# Minibinder substitutions against a bacterial Post-SET domain-containing protein

Target: MDSEVRFIYLEVFLVLYPSLFGSDPLFPSALDFEVRAKDETAGSGVFTFRSWQQGEVLARMSGHVIDEVRQHTLQISPDQHNFDPYFSGYFLHSCEPNISLDMNTMLVTALSDIPSHSWLYMDYAETEDYLFKSFPCGCATPSCRGWVYGRLQQPEAELSAEQAGYAGMLGDRS

Starting binder: DEEERERQERIREYEAELEELEGSPENFNELQRLVGALARDGYDKAKARERQERLNAAMAEAEAQ

The predicted pose of the binder on its target:
Amino acid sequence: MDSEVRFIYLEVFLVLYPSLFGSDPLFPSALDFEVRAKDETAGSGVFTFRSWQQGEVLARMSGHVIDEVRQHTLQISPDQHNFDPYFSGYFLHSCEPNISLDMNTMLVTALSDIPSHSWLYMDYAETEDYLFKSFPCGCATPSCRGWVYGRLQQPEAELSAEQAGYAGMLGDRS
Amino acid sequence: DEEERERQERIREYEAELEELEGSPENFNELQRLVGALARDGYDKAKARERQERLNAAMAEAEAQ
Repeated sequence: MDSEVRFIYLEVFLVLYPSLFGSDPLFPSALDFEVRAKDETAGSGVFTFRSWQQGEVLARMSGHVIDEVRQHTLQISPDQHNFDPYFSGYFLHSCEPNISLDMNTMLVTALSDIPSHSWLYMDYAETEDYLFKSFPCGCATPSCRGWVYGRLQQPEAELSAEQAGYAGMLGDRS
Repeated sequence: DEEERERQERIREYEAELEELEGSPENFNELQRLVGALARDGYDKAKARERQERLNAAMAEAEAQ
């Protein structure tokens, strides 16, 4: 009782989501995370101030569920997308991500040890059938795929037939 | 005590930014960044909570519109 009440009280204080989204002890705290401007190419991303161990749950995501792909959405199902302009809608992409998202539980988990003062990276192709906007990848990792597409936007069999141009027509990636 | 002086200077700067941005739903993320920075620097938690409550009230009113 006392720890549950104290935990709920702390979650209302400094939570990144407005209270109209309810309260949850796993909602991201402004003590741990920040939506921060990174550079003109990437725009803004999510920055973490603490370290995380591989497998540790970082936070639970929230937002408005809508039926379309928009800037700051993450796909829950083919026709349900979580619109989150407060936290998860700002995750950056890397072909070697450091977080994994479970869109059924809404949990964000560390894929590897994450040092304090790090940017958080997901692989957009793991959740998104269609991106709002495909873009050239700037992650500069050894596994970089060169372009970031939704998993239904990568017409591998037709790339030599100049199909790549259509994959880029979905709008702004920021 | 150079660290304490630097911390107090950052607190003053964050407070000034907060006063300029006050209470606006369209600035919610920036206000949250500043509240988080203040809290990490040991700012008075009652004052930080008061600002958080004002942000939440503004967001609730905007959602009801």

All structures and binding effects described here are computational predictions, not measurements.

## p.Arg40Val

In the starting binder, the first parent, Arg40 of helix 2 forms a salt bridge with target Glu34, hydrogen-bonds to the Ala30 backbone and lies against Phe49. The mutant ranks worse and cannot be placed reliably on the target. Valine is probably too short for these partners, and it has no charge to offer Glu34.

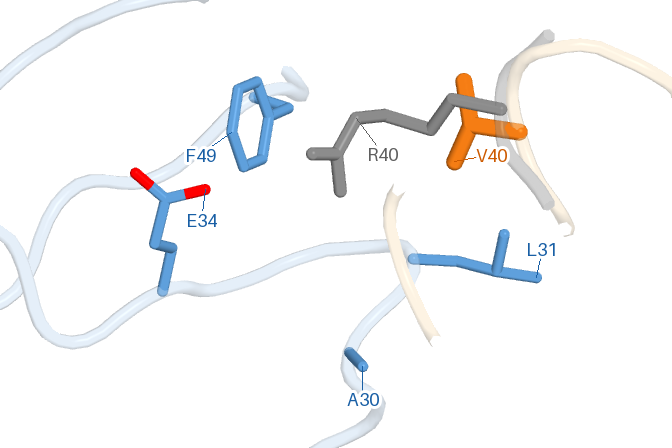
p.Arg40Val on the parent's pose near target Ala30, Glu34 and Phe49, with the old side chain gray, the new one orange and target residues blue. Each close-up shows one of several predicted models, with close polar atoms joined by dashes; the discussion ignores those that don't recur across predictions.

## p.Asn29Ile

Binder Asn29, in helix 2, hydrogen-bonds to the backbone of target Pro85 and touches Tyr86. Predicted binding is reduced, and the docking becomes uncertain. Isoleucine may be too bulky here.

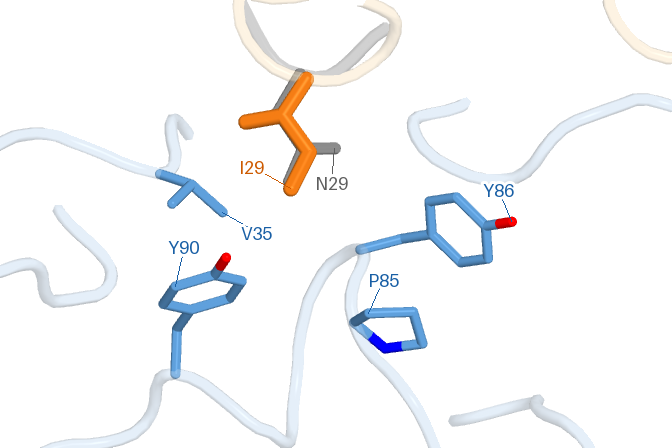
p.Asn29Ile near target Val35, Pro85, Tyr86 and Tyr90.

## p.Ala48Gly

Ala48, in binder helix 3, makes no lasting contact with the target. Predicted binding is essentially unchanged. The pose shifts, but glycine makes no lasting contact either, so the methyl group seems to contribute little.

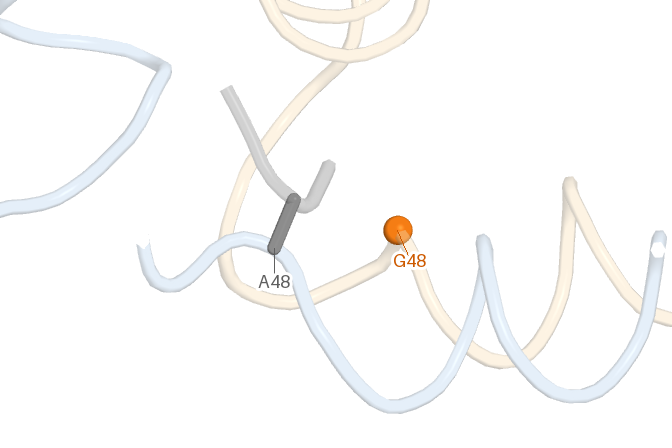
p.Ala48Gly, with the parent laid onto the new pose and no target residue close enough to draw.

## p.Asn29Val

The parent still has Asn29 against target Pro85 and Tyr86. This mutant ranks better and becomes the parent. Valine meets target Val35 and Tyr90, while the Pro85 hydrogen bond disappears, as does the one from binder Gln32 to the target Val15 backbone. Compact nonpolar packing apparently outweighs those losses. Isoleucine is only one carbon larger, which suggests a tight size limit.

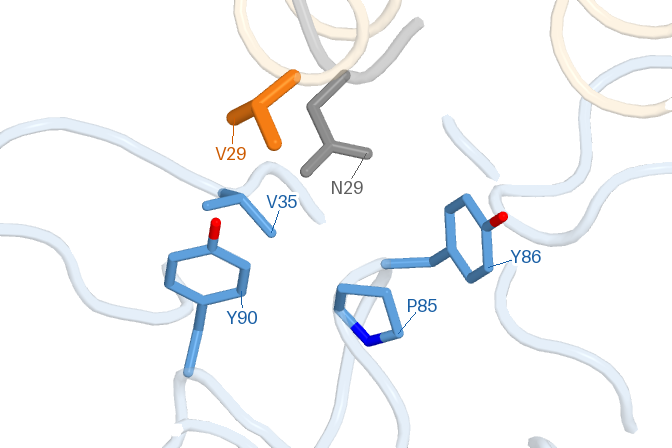
p.Asn29Val near target Val35, Pro85, Tyr86 and Tyr90.

## p.Arg33Lys

Binder Arg33, in helix 2, rests against target Glu34. With lysine, the design is expected to be a weaker binder. The Glu34 contact persists, binder Gln32 regains its hydrogen bond, and binder Val35 and Ala48 meet target Leu14 and Phe13, respectively. However, binder Val29 loses target Val35. That loss may matter, but these mixed changes give no clear explanation.

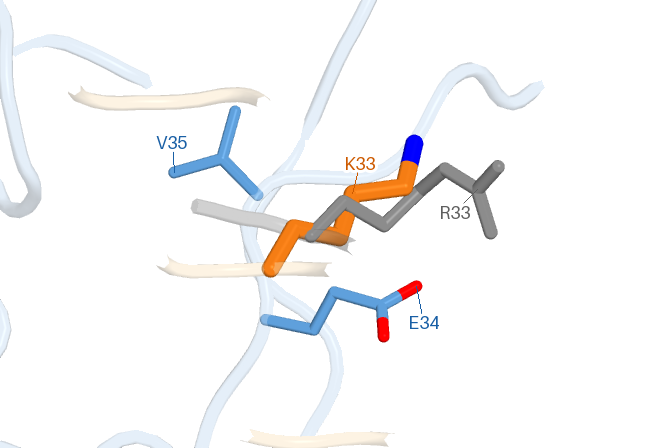
p.Arg33Lys beside target Glu34 and Val35.

## p.Gln32Phe

Gln32, in binder helix 2, lies against target Leu16. The mutant ranks far worse, with no dependable binding mode. Although the neighbor is nonpolar, a rigid ring probably cannot fit where the slimmer, flexible glutamine does.

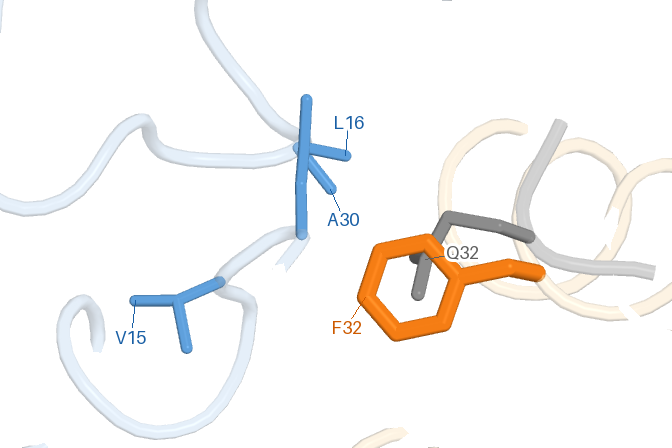
p.Gln32Phe on the parent's pose, near target Val15, Leu16 and Ala30.

## p.Met59Arg

Binder Met59, in helix 3, covers target Pro18. Predicted binding is sharply reduced, and the model settles on no convincing complex. A likely cause is the cost of burying a charge against a nonpolar patch.

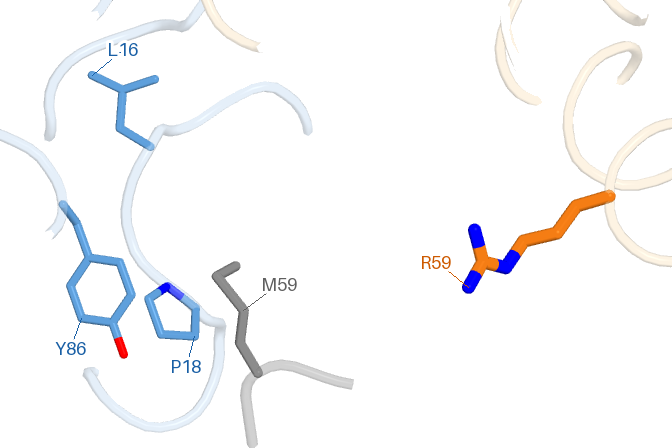
p.Met59Arg on the parent's pose, near target Leu16, Pro18 and Tyr86.

## p.Val35Leu

The binder's own Val35, in helix 2, only grazes target Leu14. By the model, the mutant is more likely to bind, and it becomes the parent. Leucine's contact with Leu14 is just as light, though binder Arg49 now reaches target Tyr9. Leucine's greater preference for helices may help, since the local contacts do not explain the gain.

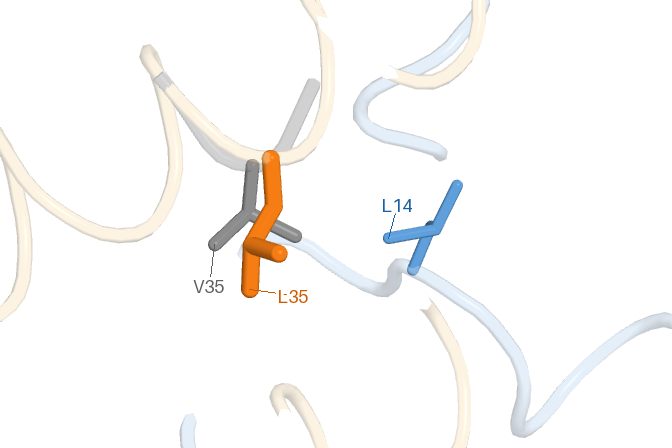
p.Val35Leu beside target Leu14.

## p.Asn56Glu

Asn56, in binder helix 3, touches target Ser19 and hydrogen-bonds to its backbone. The mutant ranks worse. Glutamate keeps those interactions, adds a bond to the Ser19 side chain and touches Pro18. Elsewhere, binder Gln32 bonds to target Val15 and binder Leu35 sits closer against Leu14, but Arg49 and Met59 lose target Tyr9 and Tyr86, respectively. The added bonds may not repay the cost of partly burying a charge.

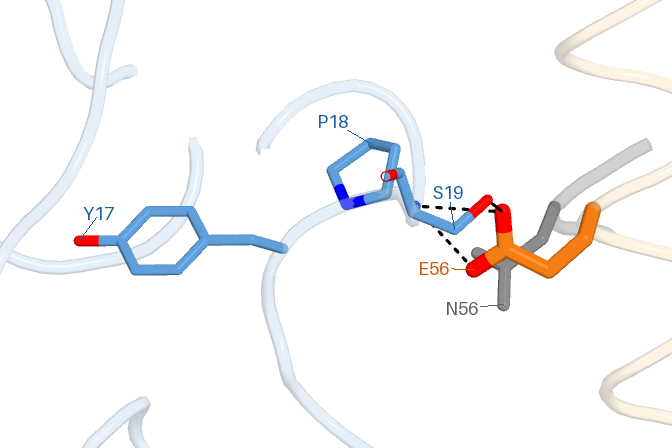
p.Asn56Glu near target Tyr17, Pro18 and Ser19.

## p.Ala48Leu

In the current parent, binder Ala48 touches target Phe13. Predicted binding is improved, and the substitution is carried forward. Leucine reaches both Phe13 and Leu14, plausibly covering nonpolar loop surface that alanine leaves open. Binder Arg33 also gains a salt bridge with target Glu34, while Asn56 loosens against target Ser19 and Met59 leaves target Tyr86.

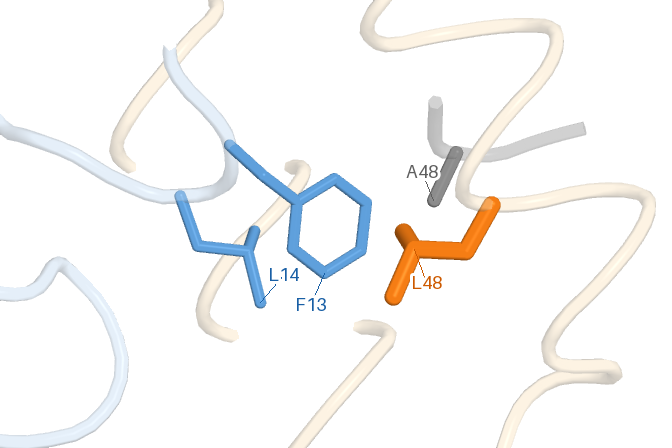
p.Ala48Leu beside target Phe13 and Leu14.

## p.Glu53Arg

Binder Glu53, in helix 3, has no persistent partner on the target. The mutant is expected to be a stronger binder and takes over as parent. Arginine forms a salt bridge with target Glu11, so the charge reversal probably turns repulsion into attraction. Nearby, binder Asn56 gains hydrogen bonds to the backbone of target Tyr9 and Leu10, and nestles against Leu10.

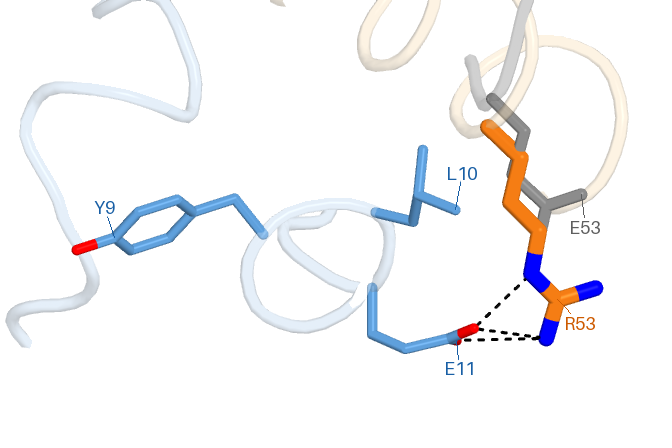
p.Glu53Arg near target Tyr9, Leu10 and Glu11.

## p.Gln52Arg

Gln52, in binder helix 3, lies against target Phe13 and hydrogen-bonds to the Leu14 backbone. By the model, the mutant is far less likely to bind, and its placement is unreliable. Arginine is probably too long to keep that bond, and it brings a charge to a largely nonpolar loop.

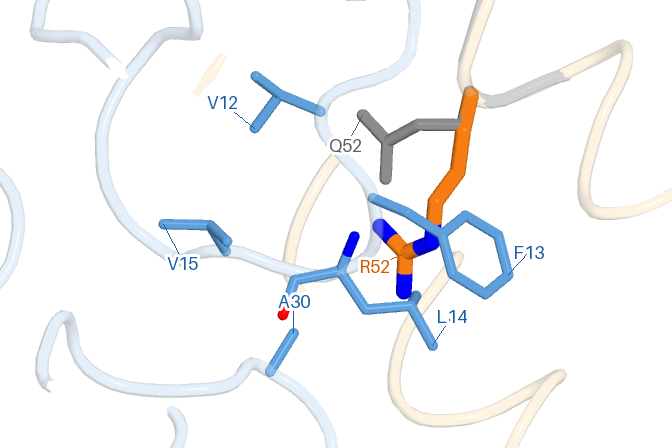
p.Gln52Arg on the parent's pose, near target Val12 to Val15 and Ala30.

## p.Glu61Tyr

Binder Glu61, in helix 3, does not steadily engage the target. The mutant ranks about level with the parent, which is retained. Tyrosine finds no regular partner either, suggesting that this position lies outside the interface.

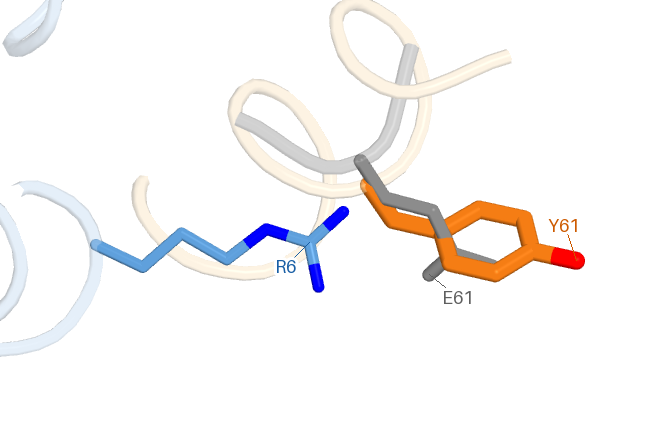
p.Glu61Tyr, with target Arg6 nearby.

## p.Leu48Met

Binder Leu48 spans target Phe13 and Leu14. Methionine reduces predicted binding. It touches only Phe13, and the binder loses the Arg33 and Arg53 salt bridges, along with Asn56's bond to target Tyr9. Leucine's branched shape may seat the binder more firmly than a flexible, unbranched chain.

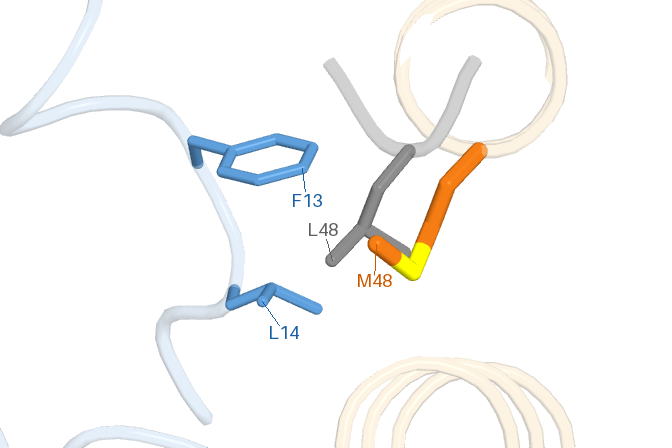
p.Leu48Met beside target Phe13 and Leu14.

## p.Asn56Glu in the Leu48 and Arg53 background

Binder Asn56 now hydrogen-bonds to the backbone of target Tyr9, Leu10 and Val12, and touches Leu10 and Ser19. The mutant ranks worse in this background too. Glutamate engages only Ser19, bonding to its backbone and side chain. The Arg33 and Arg53 salt bridges break, and Leu48 loses target Leu14. Asparagine's amide can donate hydrogen bonds to backbone carbonyls and a carboxylate cannot, which probably adds to the cost of the charge.

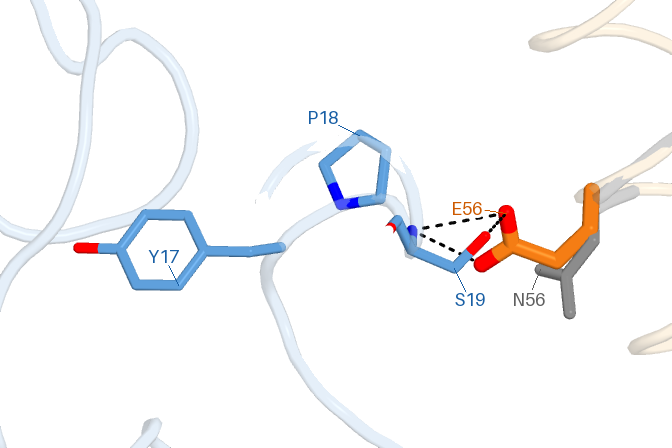
p.Asn56Glu near target Tyr17, Pro18 and Ser19, with the parent laid onto the new pose.

## p.Glu13Arg

Glu13, in binder helix 1, makes no sustained target contact. Predicted binding stays about the same, and the parent is kept. Arginine also stays clear of the target, so reversing a charge this far away seems to matter little.

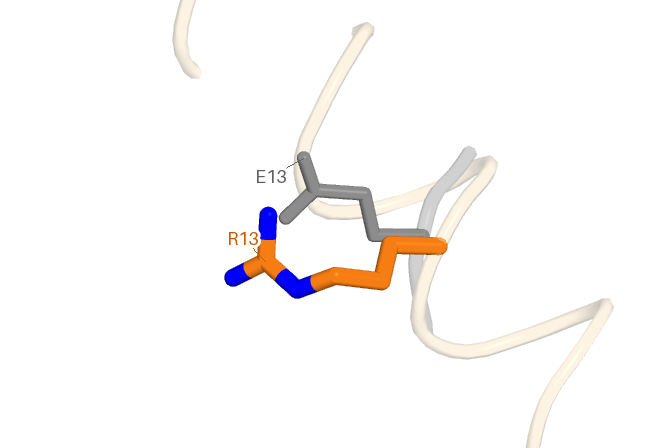
p.Glu13Arg, with no target residue close enough to draw.

## p.Asp41Glu

Binder Asp41, in helix 2, follows Arg40 but has no stable target contact itself. The mutant ranks about the same and is not carried forward. Glutamate keeps the charge, and its extra length brings no new partner.

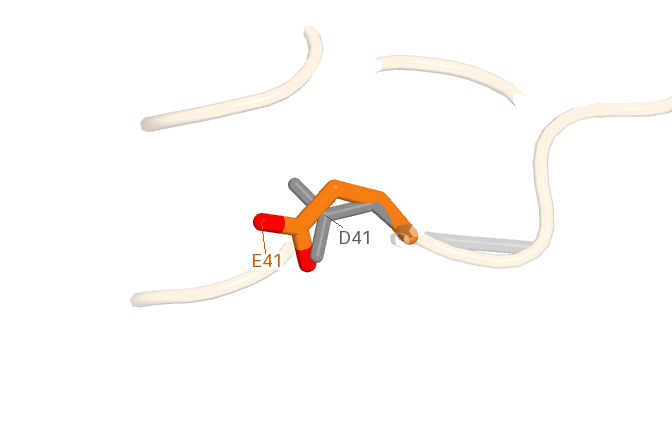
p.Asp41Glu, with no target residue near enough to show.

## Final design

The best design is p.Asn29Val + p.Val35Leu + p.Ala48Leu + p.Glu53Arg. It ranks far better than the starting binder, and its interface is predicted with confidence.

Final binder: DEEERERQERIREYEAELEELEGSPENFVELQRLLGALARDGYDKAKLRERQRRLNAAMAEAEAQ

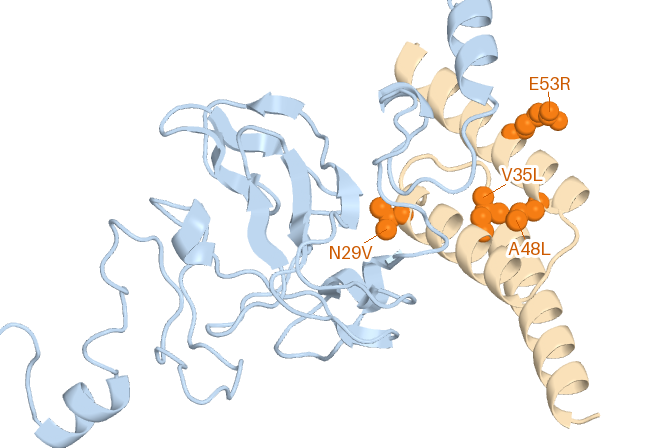
The whole final complex, with the target pale blue, the binder pale orange and the side chains that differ from the start as orange spheres.

## What this target wants from a binder

The predictions favor helices 2 and 3 lying against the target's largely nonpolar loop from Glu11 to Pro18, with side chains matched closely in size. The preferred nonpolar residues are valine at binder position 29, near target Val35 and Tyr86; leucine at 48, over Phe13 and Leu14; and methionine at 59, on Pro18. Leucine is also favored at 35, despite little direct contact. Binder Phe28 touches target Leu16 to Pro18 and Tyr86, but no substitution tests its importance.

Neutral amides suit the positions closest to the loop: binder Gln32 lies along target Val15 and Leu16, while Gln52 and Asn56 hydrogen-bond to the target backbone. Positive charge is favored where it meets an acid, with binder Arg33 and Arg40 on target Glu34 and Arg53 on Glu11.

The predictions argue against extra bulk at binder positions 29 and 32, arginine at 52 or 59, glutamate at 56 and valine at 40. Even the conservative swaps to lysine at 33 and methionine at 48 are disfavored. The substitutions tried outside the interface, at 13, 41 and 61, leave predicted binding about the same.